Client: A glutamate on an acidic helix stands out at this site, held by both an arginine and a serine of my nanobody. The target is glutaredoxin-3 from Pseudomonadota.

Target sequence: MAIVEMYKRKKGFCPYCDRAERLLRDNGCDSIRYIYVDEDPDNLEEMLSRSSQRSVPQVFINGQHVGGADALSTAAASGELGRLLSSD

Starting nanobody: QVQLVESGGGMVQPGGSLRLSCAASGFTLSSYNSSWVRRAPGKGPEWVSTILGRSGRISYADSVKGRFTISRDNAKNTLYLQMNSLKPEDTALYYCATTDYFSRRGLKHWGQGTQVTVSS

A model of the two together, with the target as the first chain:
């Protein structure tokens, strides 16, 4: 079972976060560990350090950076997302 | 010129320990967020650990929590990774990397890597 981490905002409207979550679940993800960038500024700094991106969402699968909603959509379309989620 | 040079890799048996070093030159390491990243054969880069420059907060990948310890020696301008209870799955080329936390681009500097091989 792949370990899936997502940086997102806990509060407020985030349609990209919603789309990313749906893409993950549609491709076999049953559990997401959330890191909330609006609860602790260090979470935002950690996201920047790991992803080189300042925007949410940012998704990691088994420690590998996949990206945000658009990157997940591209990975789903190519079959790469299913492969990443099925790996150990 | 900015340089990161990793060392301390080698061959160990399962259960063994190694300490990796990453010597930085051309910049002050504590002014950046510093990470260890590893690449196993046939896999993409996998984040291992980060120490944030400003706050000093430390985080680890789930796969290494409780076994690995990141630290920074500011006087020596050197980042460390203490690796205990090593497993064959830890076999990889280990890189240190830095990110400028004042920059929107998240500019990264990378070392050449040091090989860690864990086998019986």

Consultant: That is target E46, numbering sequentially along each chain rather than by an antibody scheme. Binder R57 forms salt bridges with it and with target D40, while framework residues W47 and D62 meet target R50 and R33, respectively. All structures and outcomes here are computed rather than measured, so real binding may differ.

Client: The first step is K108I in CDR3, where the lysine hydrogen-bonds to the backbone of target S49. Does it improve predicted binding?

Consultant: No, it makes predicted binding worse, and the variant has no reliable placement. Isoleucine's side chain cannot donate that bond, which may explain the loss. The starting design remains the reference, the best so far, on which each substitution is made.

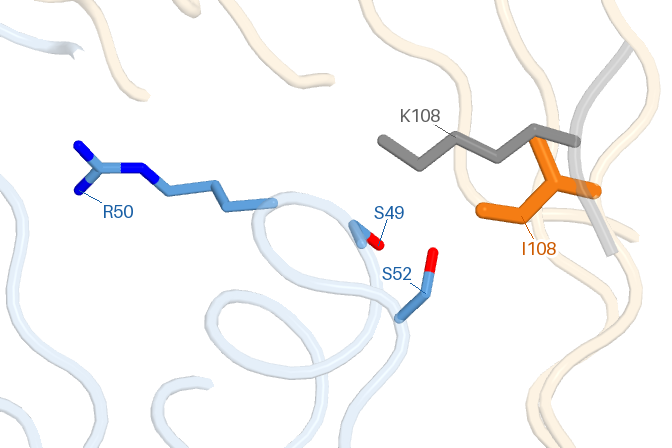
K108I is shown with the old side chain in gray, the new one in orange, and target S49, R50 and S52 in blue. Here and below, any dashes link polar atoms that lie close in one sampled model; a bond that most other predictions lack is treated as absent in the text.

Client: L52 in CDR2 rests against target D42 and E45. In a phrase, what is the expected consequence of L52A?

Consultant: A large decline. The binding arrangement becomes uncertain, probably because alanine is too short to cover the carbon portions of those acidic side chains.

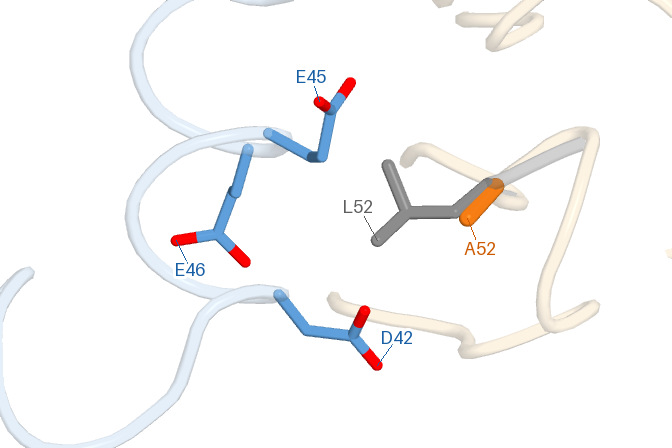
L52A is overlaid on the reference pose beside target D42, E45 and E46.

Client: N33 in CDR1 hydrogen-bonds to target E45. How does N33D compare with the reference in predicted affinity?

Consultant: It falls far short, with no dependable model of the complex. Aspartate keeps the shape but exchanges a hydrogen-bond donor for a negative charge, which target E45 likely repels.

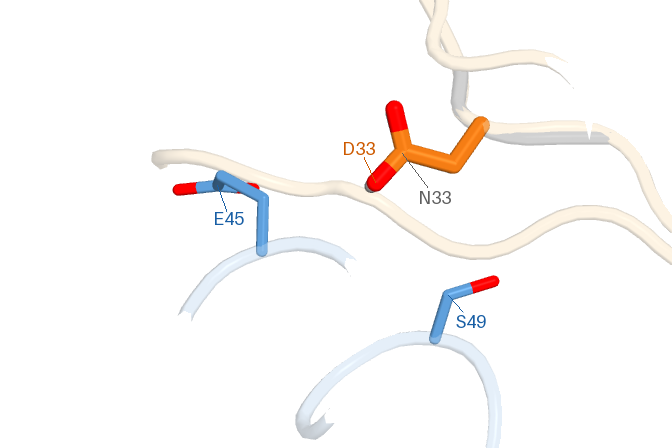
N33D is overlaid on the reference pose near target E45 and S49.

Client: S59 in CDR2 hydrogen-bonds to target E46. Which is expected to bind more tightly, S59Y or the reference?

Consultant: The reference, by a wide margin. The variant's contacts are unclear. Tyrosine also has a hydroxyl, but its ring presumably carries it too far out to replace serine's.

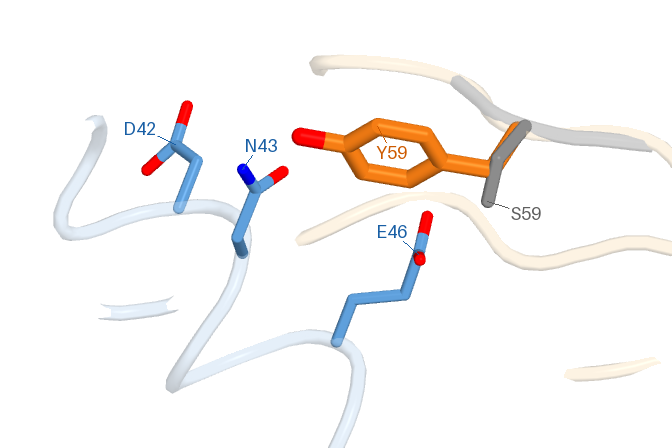
S59Y is overlaid on the reference pose with target D42, N43 and E46.

Client: S55, also in CDR2, hydrogen-bonds to target D42. Does S55N leave modelled binding intact?

Consultant: No, it impairs modelled binding and leaves the docking in doubt. Asparagine can donate a hydrogen bond too, so its extra length may simply suit the spacing poorly.

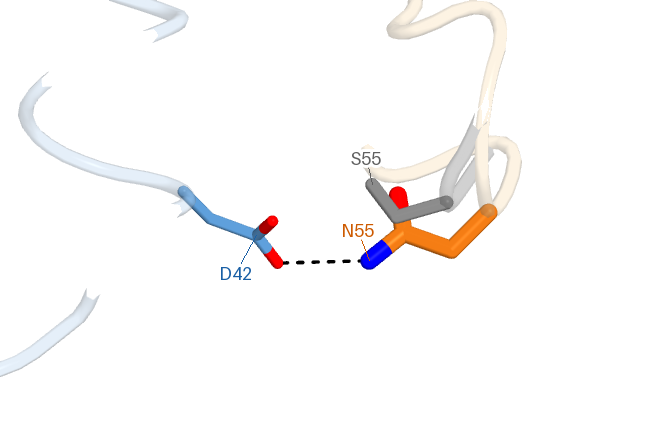
S55N appears beside target D42.

Client: Does S55G, removing the hydroxyl that meets target D42, improve predicted binding?

Consultant: No, the prediction is far worse, and no trustworthy arrangement emerges. Glycine gives up the side-chain bond and may loosen the loop. Together, these substitutions suggest that a short donor fits here.

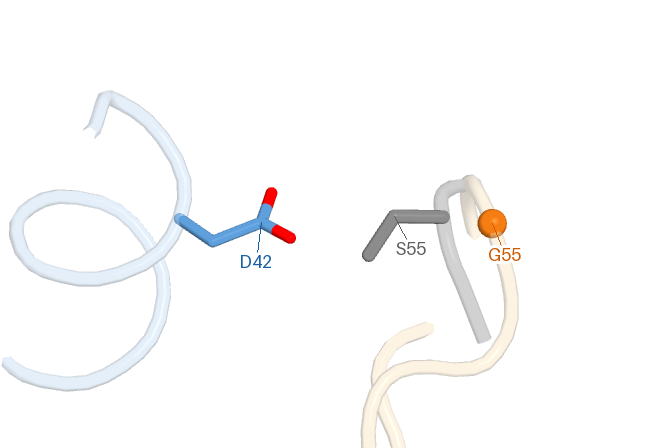
S55G is overlaid on the reference pose next to target D42.

Client: L52F enlarges the leucine lying against target D42 and E45. Briefly, what is the computed consequence?

Consultant: A steep decline, without a settled placement. Since alanine also does badly, I infer a close fit that leucine fills and a rigid aromatic ring overcrowds.

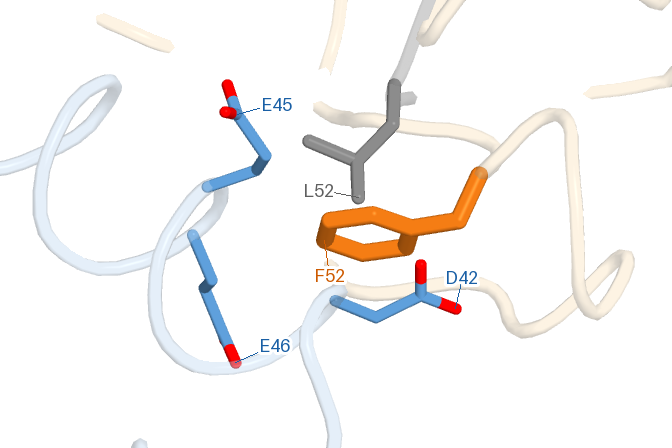
L52F is drawn with target D42, E45 and E46.

Client: S59D replaces the serine bonded to target E46. How does its expected affinity compare?

Consultant: It falls well below the reference. Its contacts cannot be read reliably, but putting a carboxylate opposite a glutamate probably turns an attraction into a repulsion.

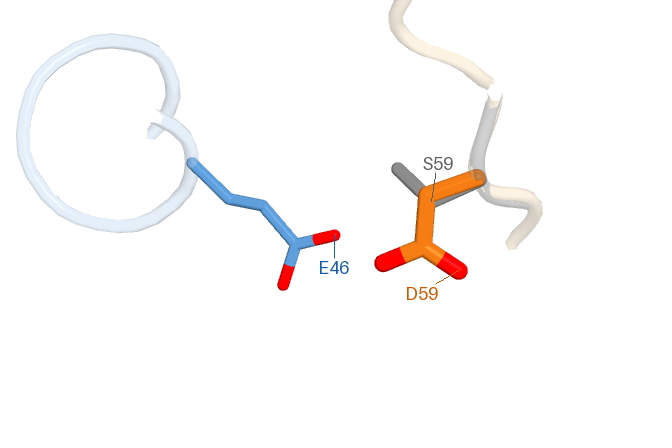
S59D is overlaid on the reference pose beside target E46.

Client: T50 in CDR2 only grazes target S49 and R50. Which is predicted to bind more tightly, T50D or the reference?

Consultant: The reference, by far. A salt bridge to target R50 might seem plausible, but no credible complex supports one. The cost may come from burying a charge close to target E46.

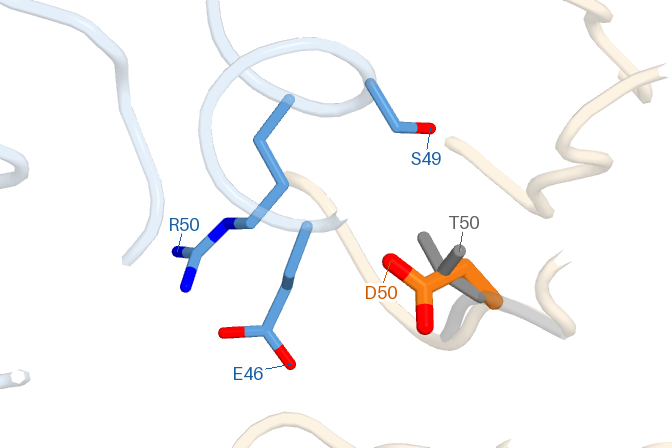
T50D is overlaid on the reference pose among target E46, S49 and R50.

Client: Y101 in CDR3 brushes target E45 and R54. Does Y101F leave predicted binding intact?

Consultant: Yes, essentially untouched. Phenylalanine still skims target E45, and binder K108 gains a hydrogen bond to target S52. The tyrosine hydroxyl seems to contribute little in this design, but without an improvement the reference keeps Y101.

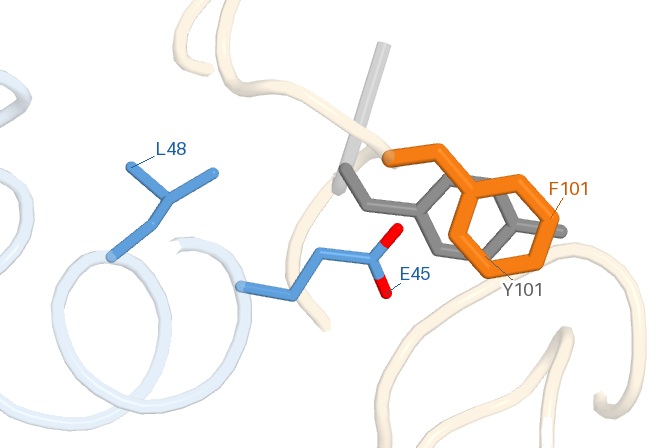
Y101F is shown near target E45 and L48.

Client: Does S59H, in place of the serine's hydrogen bond to target E46, improve computed binding?

Consultant: No, it makes computed binding much worse, and the placement is unresolved. Tyrosine, aspartate and histidine all fare badly, suggesting that this spot needs both small size and a well-placed donor.

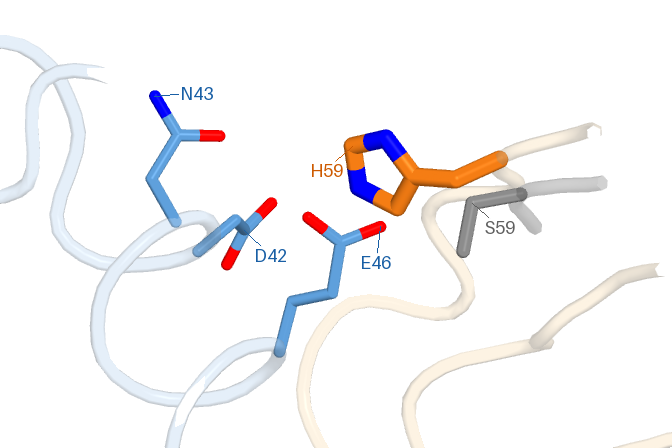
S59H appears with target D42, N43 and E46.

Client: T99 in CDR3 sits against target S49. What is the predicted consequence of T99V?

Consultant: Improvement. Valine contacts target L48 as well as S49, and binder N33 gains a hydrogen bond to target S49. Swapping a hydroxyl for a methyl preserves the branched shape and probably suits the nonpolar leucine better. T99V joins the reference.

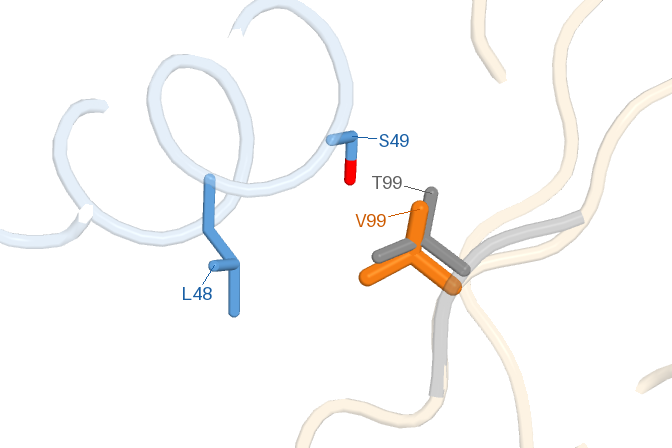
T99V is drawn beside target L48 and S49.

Client: R105 in CDR3 has no consistent contact with the target. How does R105Y compare in modelled affinity?

Consultant: It matches the new reference closely. Tyrosine just reaches target S52, apparently too lightly to matter, so R105 stays.

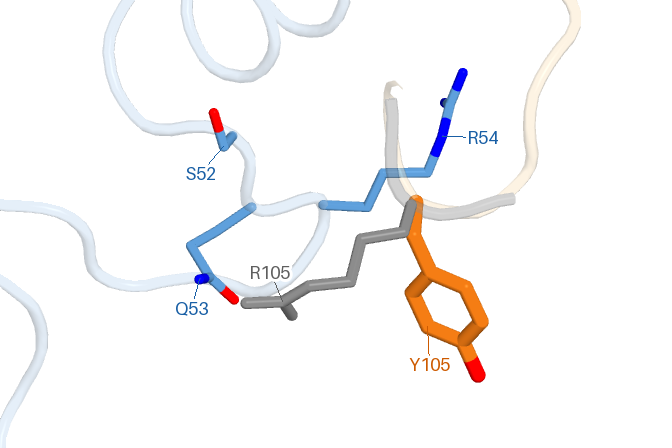
R105Y is shown with target S52, Q53 and R54.

Client: R105W puts a larger ring at that unengaged position. Which is expected to bind more tightly, it or the reference?

Consultant: Neither; they look equivalent. Tryptophan finds no lasting partner either, which suggests that this side chain lies outside the working interface. The reference is unchanged.

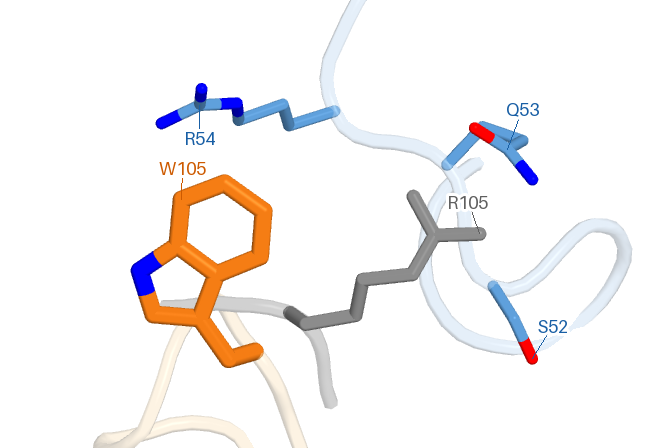
R105W appears near target S52, Q53 and R54.

Client: Binder N33 now hydrogen-bonds to target E45 and S49. Does N33G leave predicted binding intact?

Consultant: Yes, and the prediction improves. Glycine hardly reaches either residue, but its neighbors engage: the backbone of binder G53 hydrogen-bonds to target E45, as does binder Y101, and binder L52 settles against target E46. Removing the side chain plausibly lets the surrounding loops close on the helix. N33G is carried forward with T99V.

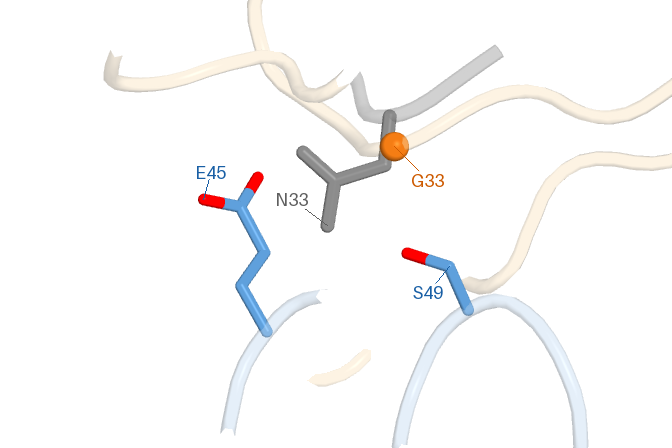
N33G is drawn with target E45 and S49.

Client: G106 in CDR3 begins with a backbone hydrogen bond to target S52, but only grazes it in the current reference. Does G106H improve expected binding?

Consultant: Yes. Histidine hydrogen-bonds to target R54 and lies against it. A polar, mostly uncharged ring can accept a bond from arginine while offering it a flat surface, which likely explains the gain. G106H enters the reference.

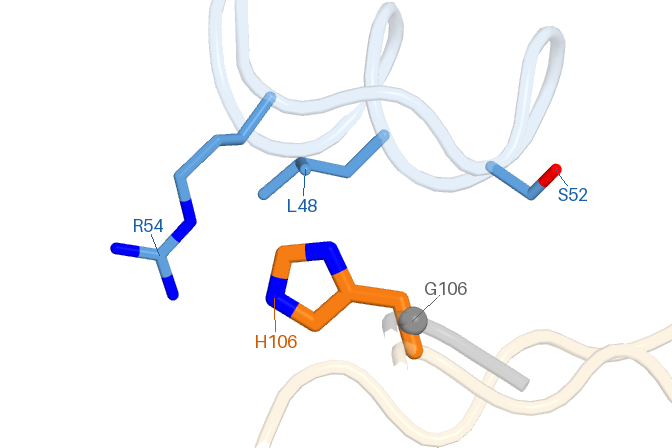
G106H is shown beside target L48, S52 and R54.

Client: S35 in CDR1, initially hydrogen-bonded to target S49, now makes only a faint contact with it. In short, what is the modelled consequence of S35H?

Consultant: A large decline, with no convincing placement. A faint contact need not mean spare room, and the ring may wedge the surfaces apart. S35 stays.

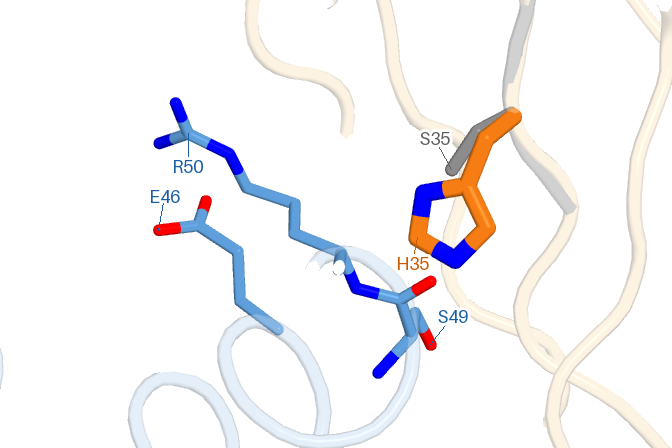
S35H is overlaid on the reference pose near target E46, S49 and R50.

Client: Binder G33 lightly brushes target E45 and S49. How does G33S compare with the reference in predicted affinity?

Consultant: It falls short. Serine hydrogen-bonds to target E45, binder S35 and K108 regain bonds to target S49, and binder H106 reaches target L48. However, binder Y101 loses its bond to target E45, and binder V99 its contact with target S52. The contacts alone do not explain the net loss, though even a small side chain may disturb the fit that glycine allows. G33 stays.

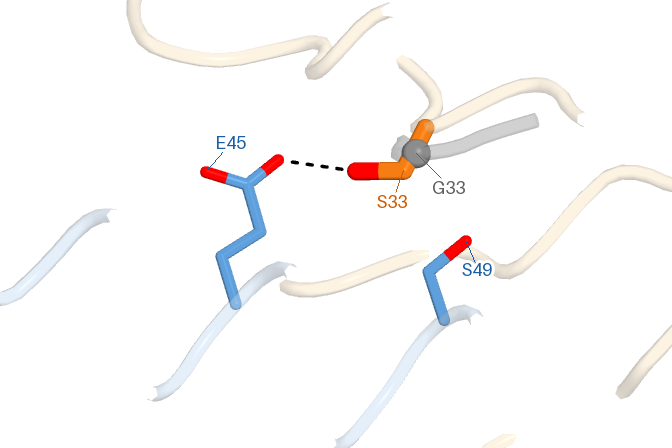
G33S appears beside target E45 and S49.

Client: Which design comes out best overall?

Consultant: The one combining T99V, N33G and G106H. It is predicted to bind far better than the start, and its interface is modelled with confidence.

Final sequence: QVQLVESGGGMVQPGGSLRLSCAASGFTLSSYGSSWVRRAPGKGPEWVSTILGRSGRISYADSVKGRFTISRDNAKNTLYLQMNSLKPEDTALYYCATVDYFSRRHLKHWGQGTQVTVSS

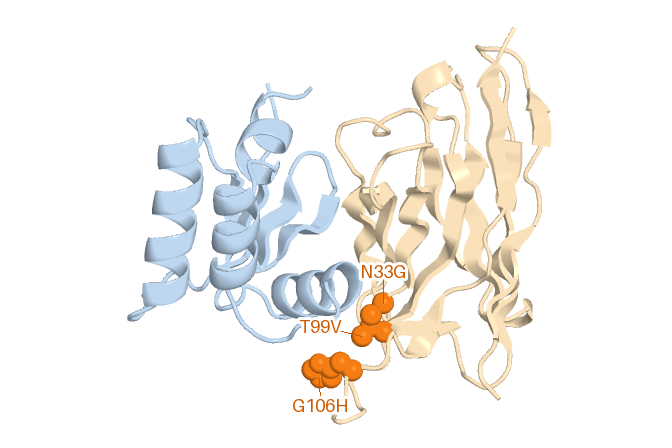
The whole final complex shows the target in pale blue and the binder in pale orange, with side chains that differ from the start as orange spheres.

Client: What does this target want from a binder?

Consultant: Around the acidic helix, the predictions favor a closely fitted CDR2: leucine at binder position 52, and short hydroxyl donors at 55 and 59 facing target D42 and E46. Binder R57 supplies the complementary charge, and framework W47 and D62 extend the interface, although no substitution tests those three.

They also favor glycine at binder position 33, apparently making room for binder G53 and Y101 to engage target E45. In CDR3 they prefer a compact, nonpolar valine at 99 against target S49 and S52, histidine at 106 against target R54, and lysine over isoleucine at 108. Aromatic rings at 105 make little difference.

They disfavor aspartate at binder positions 33, 50 and 59, rings at 35, 52 and 59, trimming 52 or 55, and lengthening 55. Added bulk is expected to help beside target R54, while along the helix the predictions reward an exact fit.